Edits to an antibody Fv against a Mucilaginibacter nuclear transport factor 2 family protein

The target is a nuclear transport factor 2 family protein from Mucilaginibacter: MPLKIYSIDRIEIEKAVLSWIELLANGRYDEAYQLTLHDPYYQWSPSNIKDIINGYGLPDEQLEEKYKVTSPESAIINGNIDPNKDIDFFDYTIRKIDERHDMTIIGYVIYDLPINGEWSDLSATFKILQTDNFLMLELNEIHML

The starting Fv, numbered sequentially along each chain, is: VH: EVQLVESGGGLVQPGKSLKLSCEASGFNIEKYQMHWVRQAPGRGLESVAYINFGGDIIKYADAVKGRFTVSRDNAKNLLFLQMNILKSEDTAMYYCARISDGKFYWGQGTMVTVSS VL: DIQMTQSPSSLPASLGDRVTINCQASQDIEDDLNWYQQKPGKAPKLLIYYADKLADGVPSRFSGSGSGRDSSFTISSLESEDIGSYYCQQLESTPYTFGPGTKLEIK

Folding the sequences together gives this model.
Amino acid sequence: MPLKIYSIDRIEIEKAVLSWIELLANGRYDEAYQLTLHDPYYQWSPSNIKDIINGYGLPDEQLEEKYKVTSPESAIINGNIDPNKDIDFFDYTIRKIDERHDMTIIGYVIYDLPINGEWSDLSATFKILQTDNFLMLELNEIHML
Amino acid sequence: EVQLVESGGGLVQPGKSLKLSCEASGFNIEKYQMHWVRQAPGRGLESVAYINFGGDIIKYADAVKGRFTVSRDNAKNLLFLQMNILKSEDTAMYYCARISDGKFYWGQGTMVTVSS
Amino acid sequence: DIQMTQSPSSLPASLGDRVTINCQASQDIEDDLNWYQQKPGKAPKLLIYYADKLADGVPSRFSGSGSGRDSSFTISSLESEDIGSYYCQQLESTPYTFGPGTKLEIK
Repeated sequence: MPLKIYSIDRIEIEKAVLSWIELLANGRYDEAYQLTLHDPYYQWSPSNIKDIINGYGLPDEQLEEKYKVTSPESAIINGNIDPNKDIDFFDYTIRKIDERHDMTIIGYVIYDLPINGEWSDLSATFKILQTDNFLMLELNEIHML
Repeated sequence: EVQLVESGGGLVQPGKSLKLSCEASGFNIEKYQMHWVRQAPGRGLESVAYINFGGDIIKYADAVKGRFTVSRDNAKNLLFLQMNILKSEDTAMYYCARISDGKFYWGQGTMVTVSS
Repeated sequence: DIQMTQSPSSLPASLGDRVTINCQASQDIEDDLNWYQQKPGKAPKLLIYYADKLADGVPSRFSGSGSGRDSSFTISSLESEDIGSYYCQQLESTPYTFGPGTKLEIK
């Protein structure tokens, strides 16, 4: 069940993204998966979200949990805790209809993932989809920028 | 801090009009869907009116449709409820409400009494 | 509009009892349901949101469950401060309609 966001205020969209991050940080991949819509091109599943994050660093033939999303509140950059890393928002100049979901695409958001206690260059990208009553996020990519 | 303060209630005769105001602080009213909810003395809660965050979709309860009008002044961060052709059954405490994270946030209400 | 019903309409109970109040919607509302407590002369207080999530500062003796059309609210061990009226509200579709309420009374 995708999370409904009842406001176009960026603070409310930010809360939704952080909820998704905290679920990942707690190993709750199934719940994180259900929090958003998904771009079908990537054929997202709870397991492939986990696999992409686990494979962030060097290739590893031993199937171990080497890399995990961790809480933003304790994430480190340059040896210091920096919990306030901003979410990047991008508004569309021209609104487009997403015919798959029958919603309006109003923009997208990019968030760098905190991995193993540190901010990383692995980023999640979401479309911001709008109905008359609420917004939803659609997970598009998780990739290195 | 998020606050909602209703005002403009009072005693009014049937058939007359009254305009309620809701002053919002701690957030921009234009970016949120806003609601009016009422409760008659000794009765349950009833949704009255809704305006979306674009301002272009407005819905009313059947009991007030055609008599009540919701509007807002985004520059002053105010929500309004214009109540026309008031009836005794409109007697209620009127609340302004905002929704965030699936949670309704209420003002303290303003009392409207419609009586001869 | 989505119609909401509640049962029972009035509930006398003793301190320490387990109390359950039911709420039913006229159509599927998923988990978009809130529960409120209202004491006389006060505005409603949110207890449960998204059917089963406890609002901040609400004691753990309160809980909610359900999805689709049927939801329930439970107080695990009734305390004297729990006297009041309880309302469910659907947040699936505007207008966000309320149940008619359940009046909880201590015997």

All structures and binding effects described here are computed, not measured.

Changing heavy Lys31 to Asp and heavy Phe53 to Pro is expected to lower affinity sharply. In the starting design, Lys31 in CDR-H1 lies against target Ile8 and Asp9, and Phe53 in CDR-H2 rests on target Tyr6, Ile8, Gln130, Asn133 and Phe134. The mutant has no reliable pose. Repulsion from target Asp9 and loss of the aromatic ring are both plausible causes.

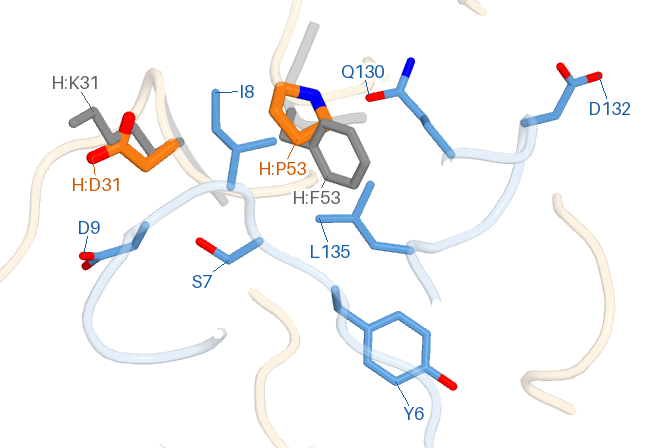
Heavy Lys31 to Asp and Phe53 to Pro near target Tyr6, Ile8 and Asp9, with old side chains gray, new ones orange and target residues blue. In every panel, a dashed line is a polar contact in that particular model; the description keeps to bonds found in a majority of the models.

Introduced together, heavy Phe53 to Gln and heavy Ile57 to Ser give a predicted affinity far below that of the starting design. Polar groups replace both the ring and the nearby side chain that covers target Asp132. No dependable complex emerges, so lost nonpolar packing is only an inferred cause.

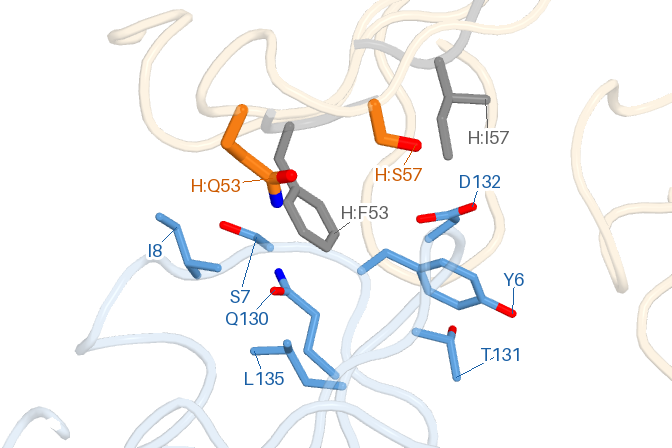
Heavy Phe53 to Gln and Ile57 to Ser near target Tyr6, Ile8 and Asp132.

After heavy Lys31 to Leu and light Glu30 to Tyr, the binder shows a predicted gain in affinity. Leu31 keeps the backbone hydrogen bonds to target Ser7 and Ile8 and the packing on Ile8 and Asp9. Tyr30 in CDR-L1 lies on target Met1, as the glutamate did. Heavy Tyr32 gains a hydrogen bond to target Asp9. Uncharged side chains may better suit the nonpolar Ile8 and Met1, and this mutant becomes the working design.

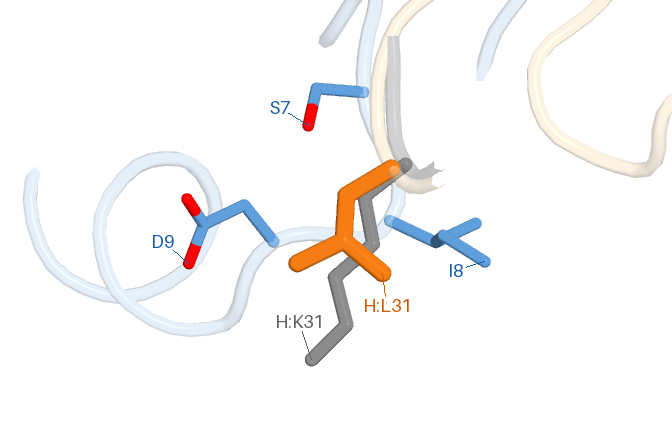
Heavy Lys31 to Leu beside target Ser7, Ile8 and Asp9.

For heavy Ser100 to Lys, predicted binding is much weaker than in the working design. The CDR-H3 serine hydrogen bonds to Glu12 on a target helix. Lysine might seem a good partner for that acid, yet the mutant cannot be placed with confidence. The long side chain may not fit, or may be repelled by target Lys15.

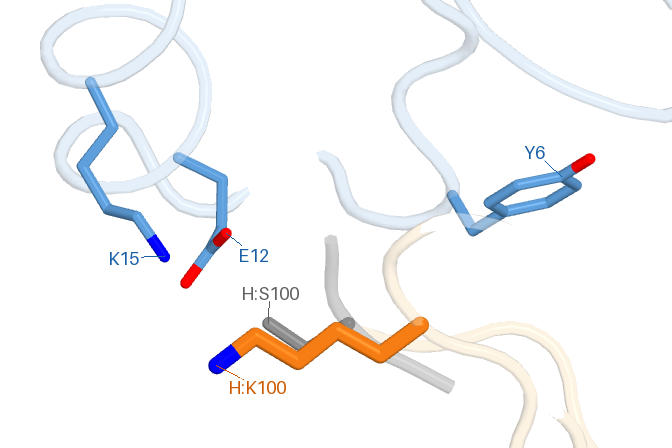
Heavy Ser100 to Lys near target Tyr6, Glu12 and Lys15.

Light Glu92 to Val is expected to leave affinity about the same. The CDR-L3 glutamate forms a salt bridge with target Lys4, whereas valine only grazes that residue. The ion pair apparently adds little, perhaps because water competes for both charges. The working design keeps Glu92.

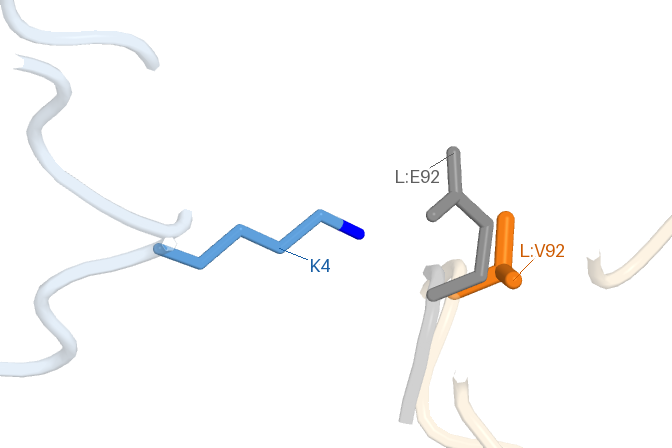
Light Glu92 to Val beside target Lys4.

Combining heavy Tyr32 to Phe with heavy Tyr50 to Gln compromises predicted affinity. Phe32 still packs on target Ser7, Asp9 and Glu12, but has no hydroxyl to hydrogen bond with the two acids. Gln50 in CDR-H2 gives up the tyrosine's bond to the backbone of target Asp132. Either loss could be responsible, and new backbone bonds to target Lys4 and Tyr6 do not appear to compensate.

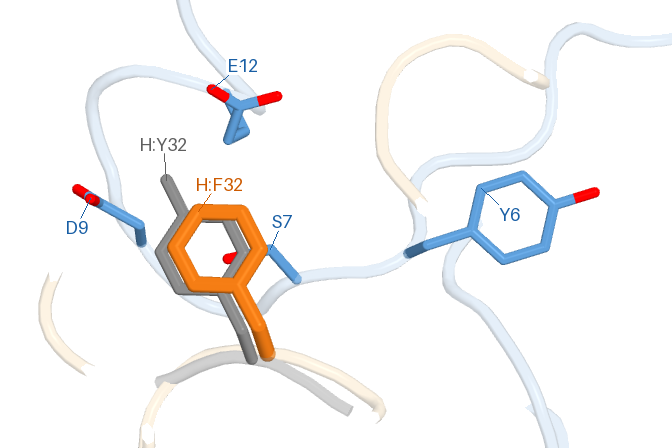
Heavy Tyr32 to Phe with target Tyr6, Ser7, Asp9 and Glu12.

With heavy Ile99 to Leu and heavy Gly102 to Leu, the model shows a loss in affinity. Both CDR-H3 leucines pack on target Tyr6, which Ile99 already contacts and Gly102 hardly reaches. However, light Tyr50 loses its packing on target Leu3, and light Thr94 its hydrogen bond to target Asn133. The added bulk may displace the light chain.

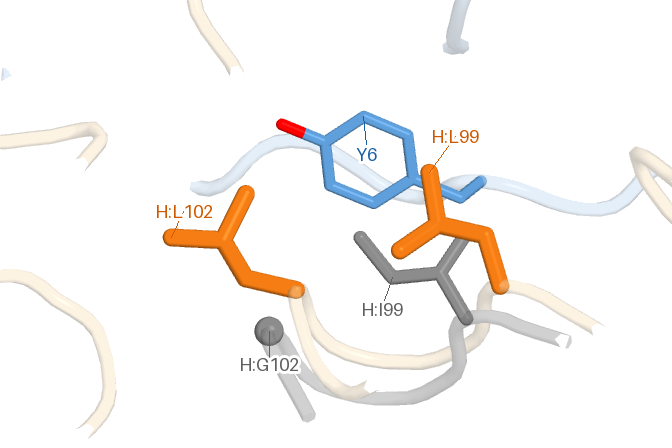
Heavy Ile99 to Leu and Gly102 to Leu around target Tyr6.

For heavy Leu31 to Ala, predicted binding is weakened relative to the working design. The backbone bonds to target Ser7 and Ile8 survive, but the methyl group no longer packs on Ile8, and heavy Tyr32 loses its bond to target Asp9. This suggests that the position needs a side chain long enough to cover Ile8.

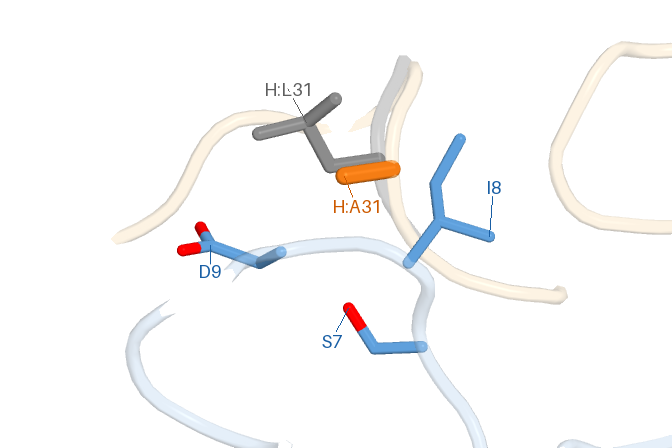
Heavy Leu31 to Ala beside target Ser7, Ile8 and Asp9.

Heavy Asp101 to Trp is expected to raise affinity. The CDR-H3 aspartate makes only marginal contact with target Tyr6 and the like-charged Glu12. Tryptophan instead packs on target Leu3 and on Lys15 and Ser19 in the helix. Added buried surface and removal of an acid near Glu12 probably outweigh the hydrogen bonds lost at target Asp132 and Asn133. Trp101 joins the working design.

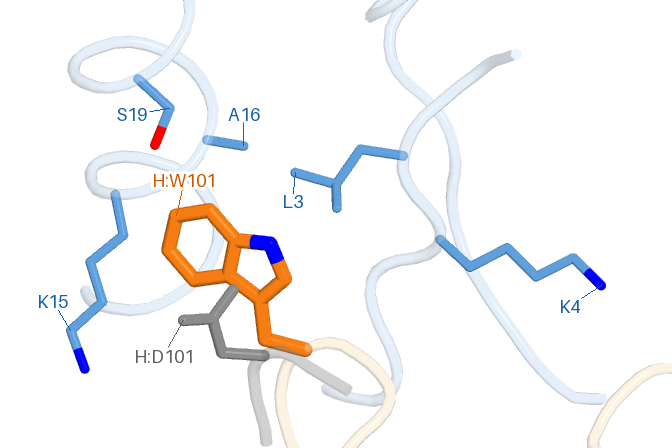
Heavy Asp101 to Trp with target Leu3, Lys15, Ala16 and Ser19.

Together, heavy Phe53 to Met and light Thr94 to Ile give a lower predicted affinity. Methionine retains contact with target Tyr6, Ser7, Ile8 and Phe134 but misses Gln130 and Leu135, and heavy Asn52 loses its bond to the backbone of target Asp132. Ile94 in CDR-L3 packs more closely on target Asn133 than threonine did. A flexible chain may fill the site less well than a ring, although the edits are not separated.

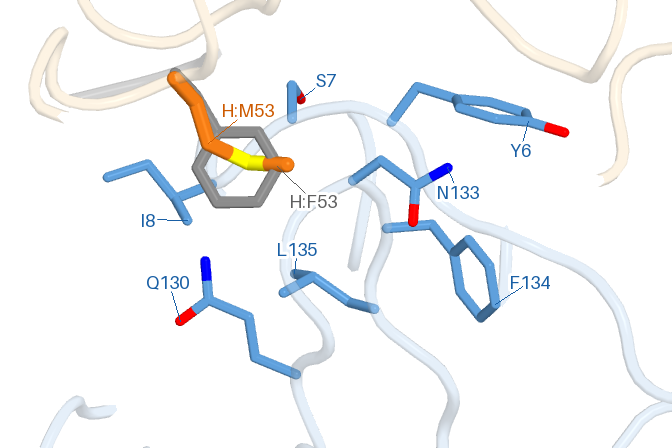
Heavy Phe53 to Met among target Tyr6, Ile8, Gln130, Phe134 and Leu135.

After heavy Leu31 to Val and heavy Phe53 to Glu, the binder shows a large predicted loss in affinity. Valine still packs on target Ile8 and Asp9 but loses the backbone bond to Ser7. Glutamate retains only Ile8 of the ring's many target partners, and heavy Asn52 again loses its bond to target Asp132. A charge in this largely nonpolar site is a likely cost, though valine may contribute.

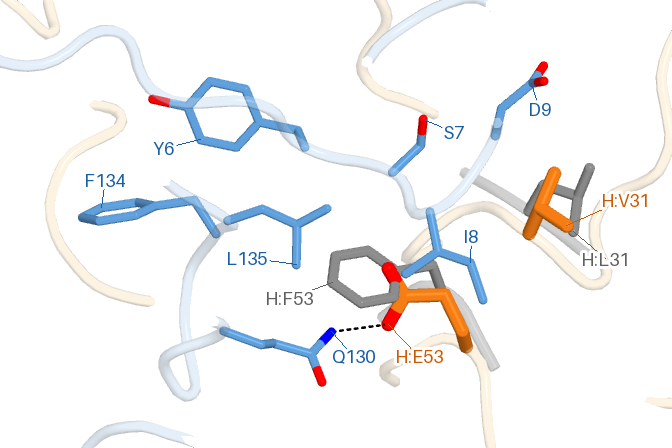
Heavy Leu31 to Val and Phe53 to Glu near target Ile8, Asp9, Phe134 and Leu135.

For heavy Ile29 to Val with light Tyr96 to Met, predicted binding is improved. Neither residue at position 29 in CDR-H1 makes lasting contact with the target. In CDR-L3, Met96 exchanges the tyrosine's hydrogen bond to target Asn133 for packing on target Tyr6. Light Thr94 now bonds to Asn133, and the backbone of light Glu92 bonds to target Lys4. The slimmer side chain may let this loop settle, but an indirect effect of Val29 is also possible. Both edits enter the working design.

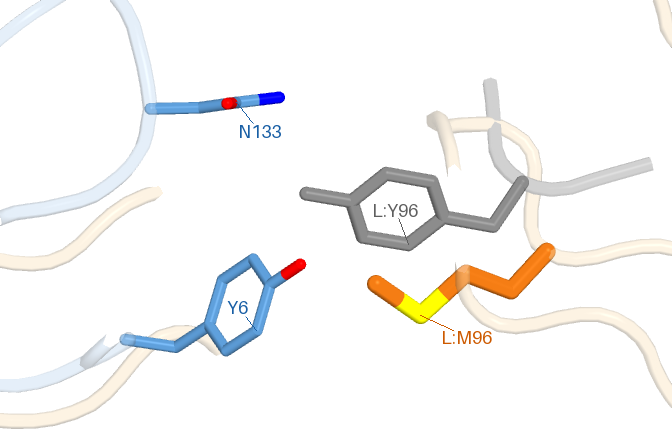
Light Tyr96 to Met with target Tyr6 and Asn133.

Changing heavy Ile99 to Asp and light Leu91 to Thr is expected to lower affinity greatly. In the working design both positions engage target Tyr6, Ile99 by packing and Leu91 in CDR-L3 by a backbone hydrogen bond. The mutant yields no trustworthy pose. Polar side chains, particularly a charged one, probably suit the surroundings of this ring poorly.

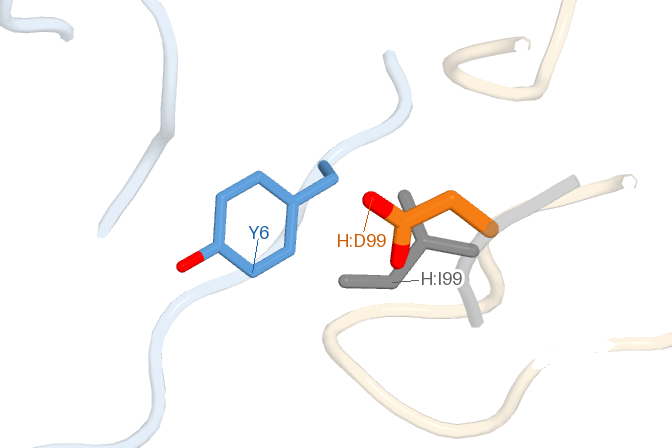
Heavy Ile99 to Asp beside target Tyr6, with the mutant laid onto the working design's pose.

On its own, heavy Tyr32 to Met gives a severely compromised predicted affinity. Methionine still packs on target Ser7, Asp9 and Glu12, but the hydrogen bonds to both acids disappear. Heavy Asn52 and Ile57 also lose contact with target Asp132, and a new salt bridge from heavy Arg98 to target Glu12 does not rescue the mutant. Together with the phenylalanine mutant, this suggests that the hydroxyl matters, and possibly the ring that positions it.

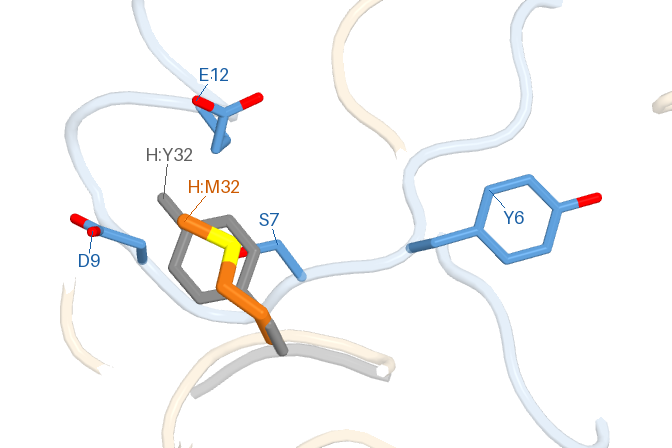
Heavy Tyr32 to Met with target Ser7, Asp9 and Glu12.

After heavy Leu31 to Lys, which restores the starting residue, the binder shows a predicted loss in affinity. Lysine makes the same backbone bonds and also packs on target Ile8 and Asp9, so the contacts do not explain the difference. The result supports a contribution from Leu31 itself, perhaps because an uncharged side chain is easier to bury against Ile8.

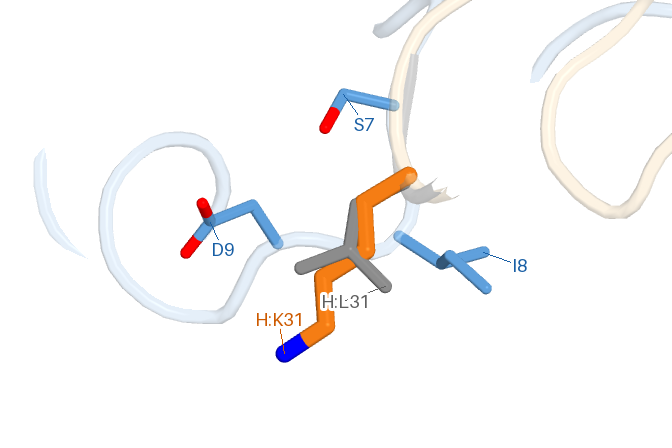
Heavy Leu31 to Lys beside target Ser7, Ile8 and Asp9.

The best design carries heavy Ile29 to Val, Lys31 to Leu and Asp101 to Trp, with light Glu30 to Tyr and Tyr96 to Met. It has a confidently modelled interface and is predicted to bind far better than the starting design. Its sequence is: VH: EVQLVESGGGLVQPGKSLKLSCEASGFNVELYQMHWVRQAPGRGLESVAYINFGGDIIKYADAVKGRFTVSRDNAKNLLFLQMNILKSEDTAMYYCARISWGKFYWGQGTMVTVSS VL: DIQMTQSPSSLPASLGDRVTINCQASQDIYDDLNWYQQKPGKAPKLLIYYADKLADGVPSRFSGSGSGRDSSFTISSLESEDIGSYYCQQLESTPMTFGPGTKLEIK

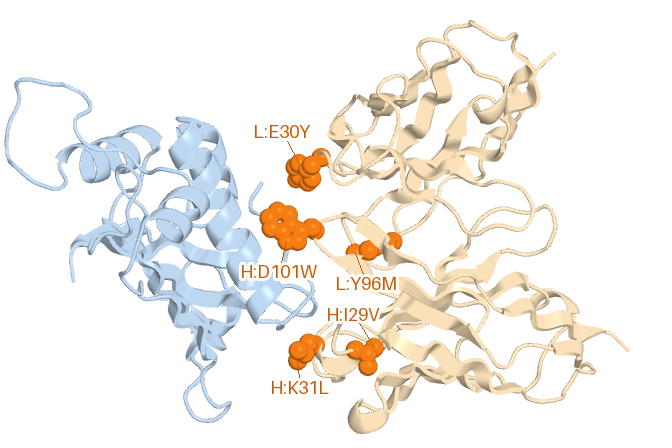
The final complex, with the target pale blue, the binder pale orange and the side chains that differ from the start as orange spheres.

The predictions favor a binder that covers the target's N-terminal segment, the adjoining helix and the loop around Asp132 and Asn133. Nonpolar side chains carry much of the interface: heavy Leu31 on target Ile8, heavy Phe53 across target Tyr6, Ile8, Phe134 and Leu135, and heavy Ile99 and light Met96 on target Tyr6. The large ring of heavy Trp101 spans target Leu3, Lys15, Ala16 and Ser19. The target's acids appear to prefer neutral hydroxyls, with heavy Tyr32 bonding to Asp9 and Glu12 and heavy Ser100 to Glu12. Heavy Asn52 and light Thr94 supply hydrogen bonds to target Asp132 and Asn133, while the salt bridge from light Glu92 to target Lys4 seems dispensable.

The predictions disfavor lysine or alanine at heavy 31, methionine at heavy 32, lysine at heavy 100 and a return to aspartate at heavy 101. On the less direct evidence of paired edits, they also argue against replacing the ring at heavy 53, placing an acid at heavy 31 or 99, and adding bulk at heavy 102.